Designing a minibinder against a Marinobacter lipocalin-like protein

Our target was a lipocalin-like protein from an unclassified Marinobacter, possibly one domain of it: MTKFIFALTATLLLTACGSSNIEPFLGTWIEVKDNGYEQMTLTVTKDSSDKVNMLHDRIITKTNVTFLVSDEKLVDLRNDQTKFELDGDYLVTVDADPTRYQKK

We started from this minibinder: SIRDILEDIVRELEEQDDGDETDQYLEILDIIDDVLVYYRHKDRRELRRLQRRMDRLEREITDNDPRARRYRRIVRRLRRIVRRLVRQL

Structure prediction before any mutation:
Amino acid sequence: MTKFIFALTATLLLTACGSSNIEPFLGTWIEVKDNGYEQMTLTVTKDSSDKVNMLHDRIITKTNVTFLVSDEKLVDLRNDQTKFELDGDYLVTVDADPTRYQKK
Amino acid sequence: SIRDILEDIVRELEEQDDGDETDQYLEILDIIDDVLVYYRHKDRRELRRLQRRMDRLEREITDNDPRARRYRRIVRRLRRIVRRLVRQL
């Protein structure tokens, strides 16, 4: 009986500790442009408890990349680089000339 | 048309890339979209900024494997296209 109680407790702790806050990222994000030019769209969907799929809808192509969610950031699994982060109501690229996206 | 030329470049990328979408691959796709947008709007300033962005990307591709050489070739081709478009504006 004691071994089953420890197993249940460990399972509950792992479930609670394994939860990642992917919810703020989910949805459709529209590029914020000051010039009125064509706006790009990011569609973010759940992949797992700690990962999301991002469909980047470009004018000529579409790409789909899976990111790890960590501390309000989207991390590229291939190189551990943060590519996006939340900034208030915006999703923002991590680069020298950031692009901002606003949830639809 | 410029769109047709850009679509041909995308087909070349997609045929020769086996689905491992690198940062360089994604940056080239973003640049291709920007060429079309900025030319459509006749934005010479942004096309010149895009030339500088392509110069930086070409310098950042330092490997000599076939994929890296292909990406550098494509970036140089895009630079020539944009130079011609800027002259036409």

All structures and effects on binding here were computed, and none was tested by experiment.

For the first mutant, E14K in the binder's first helix, the model expected binding to hold. The glutamate had only grazed target T61, whereas lysine hydrogen-bonded to it. Elsewhere, binder L29 reached T61 and binder E21 left target T63. We kept the parent sequence.

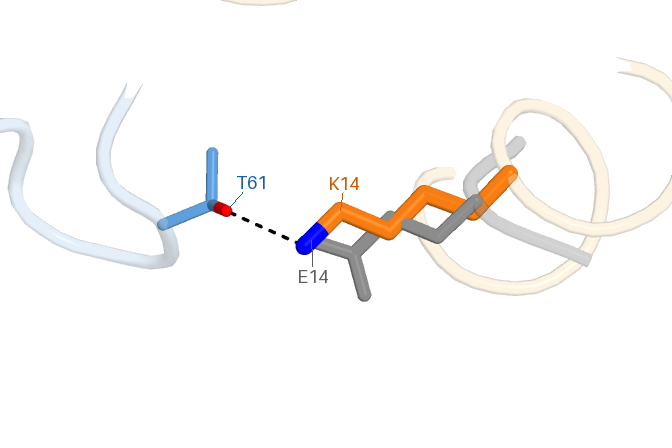
E14K beside target T61, with the old side chain gray, the new one orange and the target blue. Only one of the repeated predictions is pictured each time, with dashes for its possible hydrogen bonds; some don't hold up in repeat predictions, and the text doesn't count them.

Predicted binding after D33P with D43I was far lower. Binder D33, in the second helix, had rested against target M40, R58 and I59 and hydrogen-bonded to the backbone of I59 and I60. Binder D43, in a loop, had hydrogen-bonded to target Y37. The mutant could not be placed reliably. Proline may have disrupted the helix, and isoleucine's side chain cannot hydrogen-bond, but we could not separate the two effects.

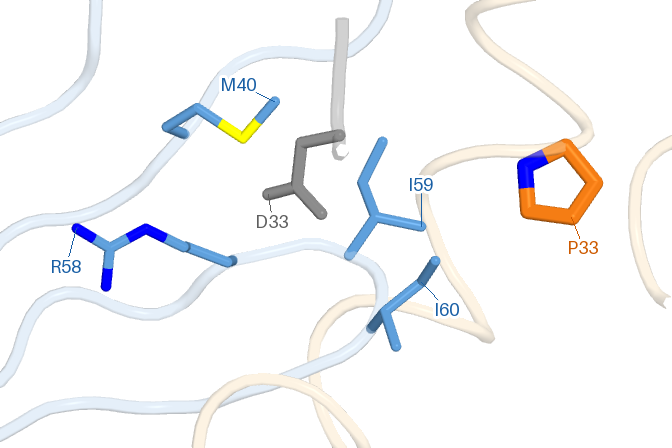
D33P laid onto the parent's pose, near target M40, R58, I59 and I60.

From what the model said, Y38M with D43W likely diminished binding severely. Both original residues had leaned against target Y37, and again no trustworthy pose emerged. Replacing both may have removed an anchor at that tyrosine.

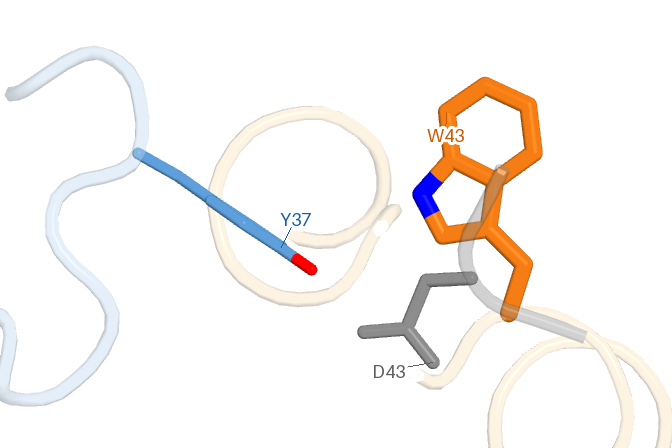
D43W laid onto the parent's pose, beside target Y37.

Following E21L with L26K, the binder was predicted to bind about as strongly as before. In the loop between the first two helices, leucine 21 met target V65, giving up the glutamate's contact with T63 and its backbone hydrogen bond to R78. Lysine 26, in the second helix, also left T63 and only brushed target R58. The new greasy contact may have offset these losses. The parent sequence stayed.

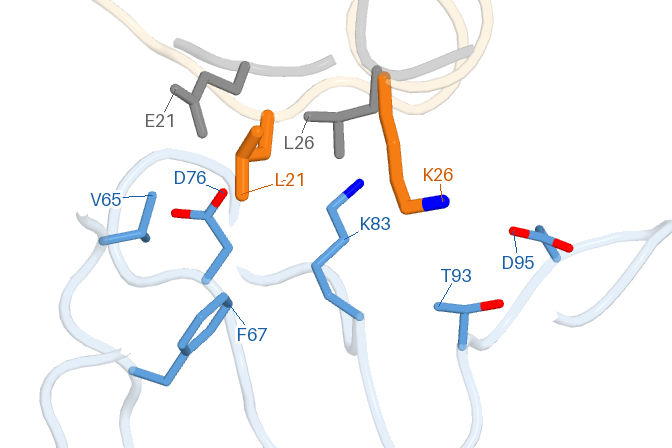
E21L and L26K, with the old binder laid onto the new pose, near target V65, F67, D76 and K83.

For L6Y with L26E, the model expected binding to fall. Position 6, in the first helix, moved from target I60 to T61, and binder V10 lost touch with both. Glutamate 26 traded T63 for salt bridges with target R78 and K83, but also approached the negative D76. Perhaps repulsion and poorer packing outweighed the new bridges.

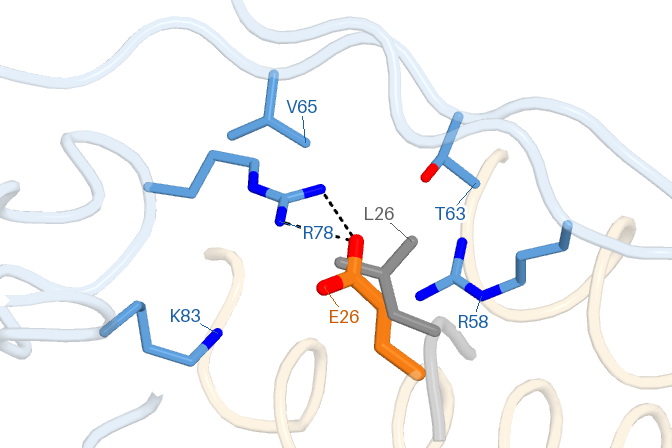
L26E among target R58, T63, V65, R78 and K83.

Computed binding after D20E with D33Y was improved. Loop residue 20 went from skimming target R78 to having no lasting contact. Tyrosine 33 stayed against target M40, R58 and I59, and replaced the aspartate's hydrogen bonds with new ones to target E31, K33 and the backbone of E38. An aromatic ring with a polar tip plausibly suits this partly greasy, partly charged site, though neither mutation was tried alone. The pair became the parent sequence.

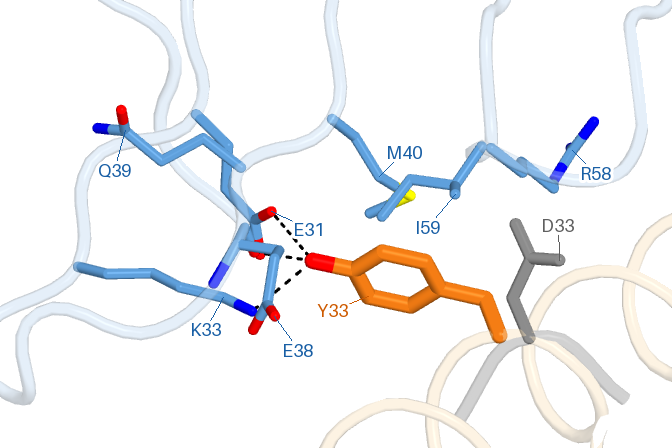
D33Y among target E31, K33, E38, M40, R58 and I59.

According to the model, L29Y likely diminished binding. The leucine, in the second helix, had lain against target R58 and T61, and tyrosine reached T63 as well. However, binder Y33 lost its hydrogen bonds to target E31 and K33, while gaining one to the M40 backbone. The larger ring may have shifted how the helix sat.

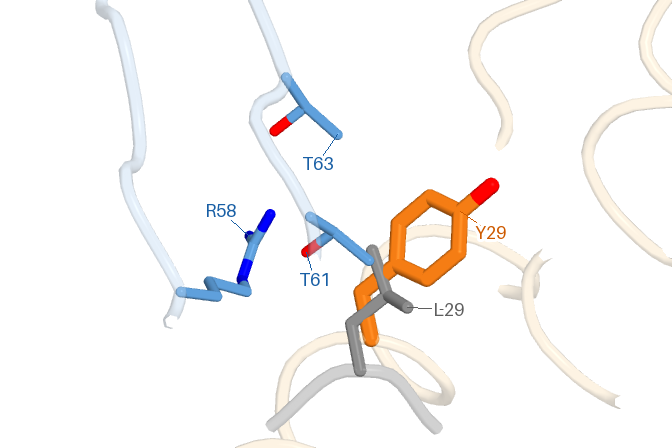
L29Y beside target R58, T61 and T63.

Following E21P, the binder was predicted to bind more strongly. Proline kept the contact with target T63 and the backbone hydrogen bond to R78, but let go of V65. Binder E20 settled against R78, V10 regained target I60, and E14 hydrogen-bonded to T61, although a few other contacts slipped. Proline restricts the backbone, so it may have held the loop in a useful shape. We carried it into the parent sequence.

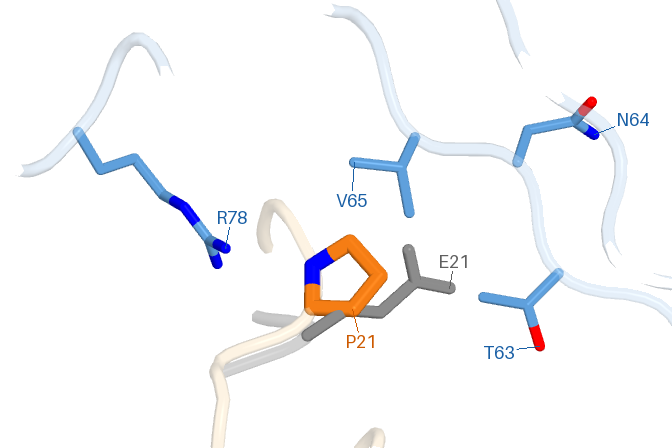
E21P near target T63, N64, V65 and R78.

For D8A, the model expected binding to stay about level. Neither side chain at this first-helix position made lasting contact with the target, which probably explains the indifference. We kept the aspartate.

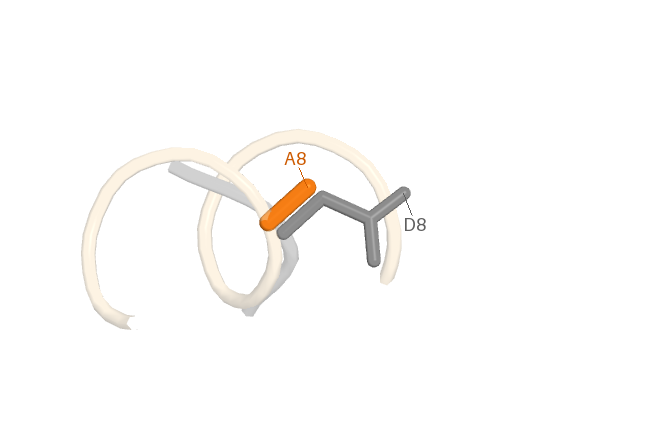
D8A, with no target residue near enough to draw.

Predicted binding after D23M was reduced. Binder D23, early in the second helix, had formed salt bridges with target R78 and K83 despite lying near D76. Methionine rested against D76 and K83 but could not pair with a charge. The bridges were apparently worth more than relief from the repulsion.

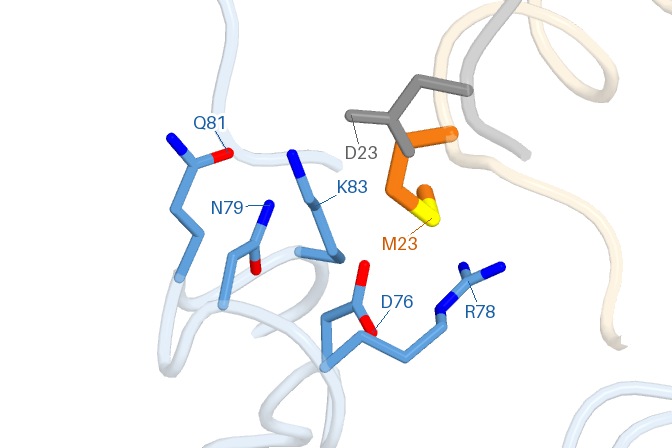
D23M among target D76, R78, N79, Q81 and K83.

By the model's account, E7K with L26Q likely diminished binding sharply. Lysine 7, in the first helix, touched target I60 as the glutamate had. Glutamine 26 exchanged leucine's nonpolar contact with target V65 for a hydrogen bond to R58, and binder P21 came away from T63. Looser packing may have contributed, but these changes hardly explained so large a drop.

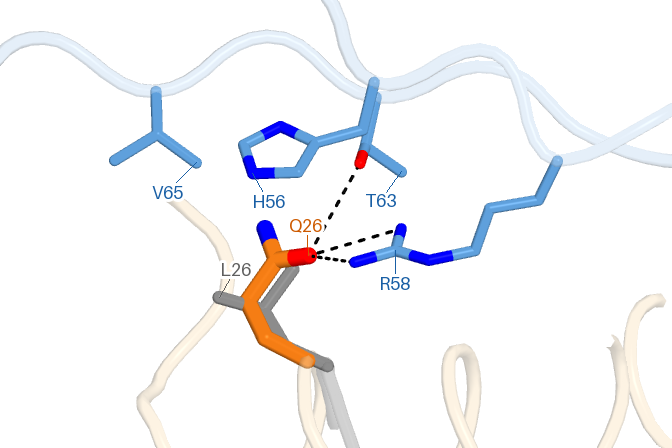
L26Q among target H56, R58, T63 and V65.

Following L29Y, now on the parent sequence containing P21, the binder was predicted to bind far more weakly. Tyrosine again added target T63 to the leucine's R58 and T61. Meanwhile, binder P21 lost T63 and binder E14 lost its hydrogen bond to T61. The ring seemed to win its extra contact at the expense of other residues.

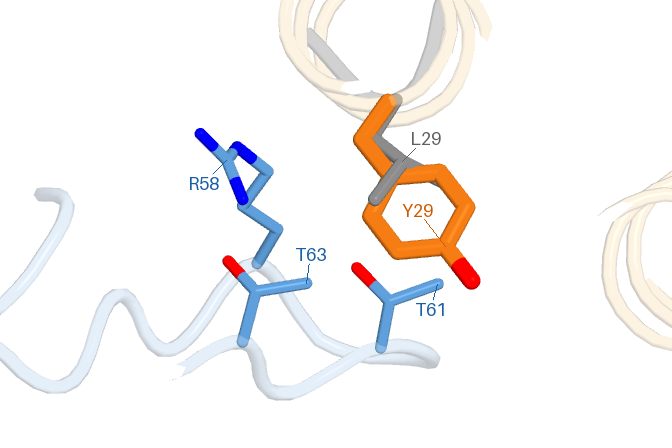
L29Y near target R58, T61 and T63.

For E14K with L26Q, the model expected a decline in binding. Lysine 14 preserved the hydrogen bond to target T61, while glutamine 26 again left V65 to bond with R58. Binder P21 lost target T63, and L29 lost T61. Since E14K alone had been neutral, suspicion fell on the glutamine, though that comparison involved an earlier parent.

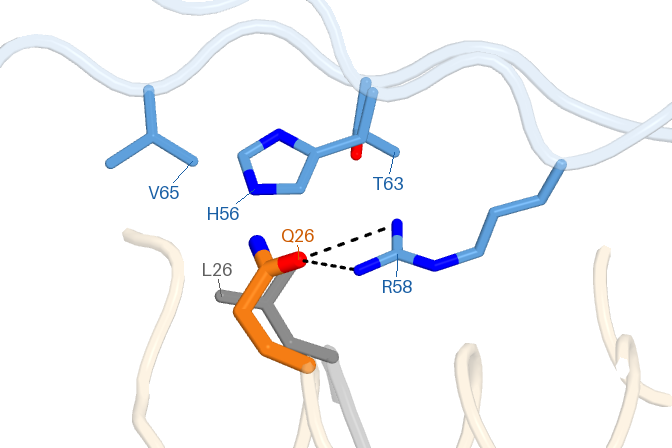
L26Q beside target H56, R58, T63 and V65.

Modelled binding after L26Q with L29Y was greatly reduced. Glutamine made the same swap of target V65 for R58, and tyrosine touched R58 without keeping T61. Binder P21 again lost T63, and binder D34 came near the like-charged target E31. L29Y alone had already caused a large predicted drop, so the glutamine's share was unclear.

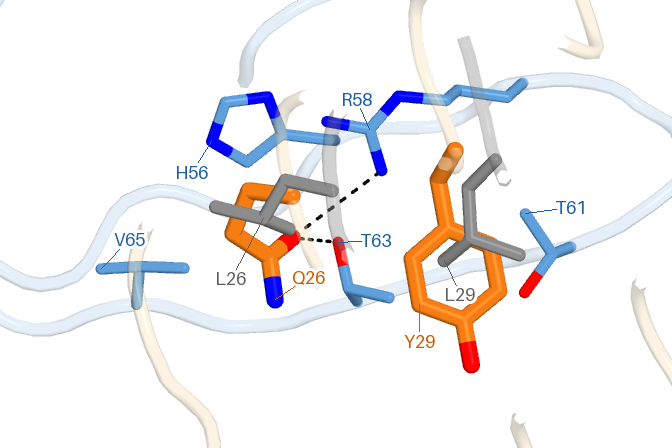
L26Q and L29Y among target H56, R58, T61, T63 and V65.

From what the model said, E7K with L36K likely weakened binding a great deal. Lysine 7 retained only a glancing contact with target I60, while lysine 36, in the second helix, pressed closer to it than leucine had. Binder V10 lost both I60 and T61. Placing positive charges around a hydrophobic side chain may have unsettled this patch.

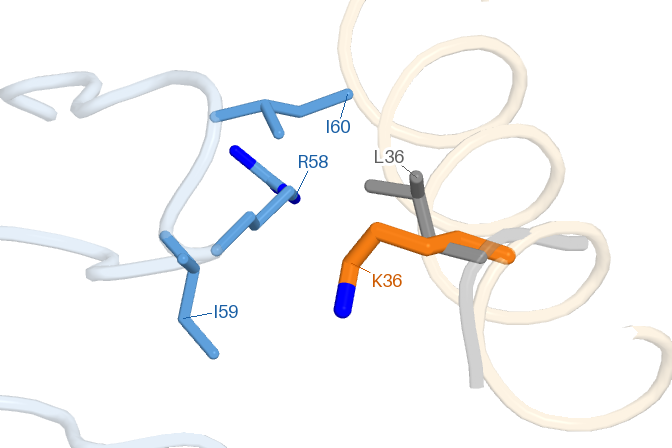
L36K beside target R58, I59 and I60.

Following P21Y with L29F, the binder was predicted to bind more weakly. Tyrosine 21 kept the proline's contacts and added target V65, while phenylalanine 29 added T63 to the leucine's. But binder L26 moved from V65 to T63, E20 lost its side-on contact with R78, and E14 lost its bond to T61. Both added bulk and a less rigid loop were plausible causes.

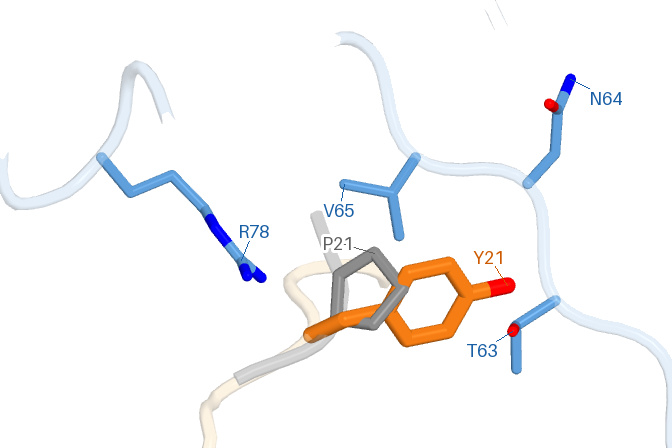
P21Y near target T63, N64, V65 and R78.

The best design therefore carried D20E, E21P and D33Y. It was predicted to bind far better than the starting design, with a confidently modelled interface: SIRDILEDIVRELEEQDDGEPTDQYLEILDIIYDVLVYYRHKDRRELRRLQRRMDRLEREITDNDPRARRYRRIVRRLRRIVRRLVRQL

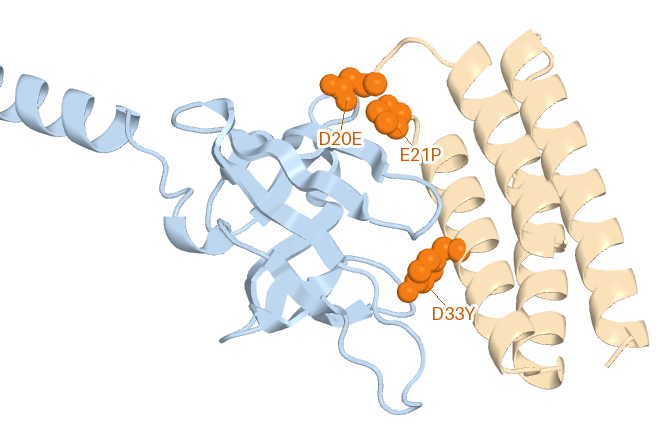
The final complex, with the target pale blue, the binder pale orange and the mutated side chains as orange spheres.

So what did this target want? The predictions favored tyrosine at binder position 33, gained together with E20, lying against target M40, R58 and I59 and bonding to nearby backbone. They favored proline at 21, by target T63 and R78, and an acid at 23 to pair with R78 and K83. Leucine suited position 29, against target R58 and T61, and was the safest choice at 26, by V65, although lysine there was tolerated alongside E21L. Binder V10 covered target I60 and T61, while position 14 accepted glutamate or lysine. Binder D30 and R40 paired with target R58 and E38 respectively, but were never varied. Binder V37, Y38, H41 and D43 gathered around target Y37.

The predictions argued against aromatic rings at 29 and against losing the charge at 23. On the weaker evidence of paired mutations, they also disfavored glutamine or glutamate at 26, proline at 33, lysines near target I60 and hydrophobic replacements for D43. A new contact was often a poor bargain when existing ones gave way.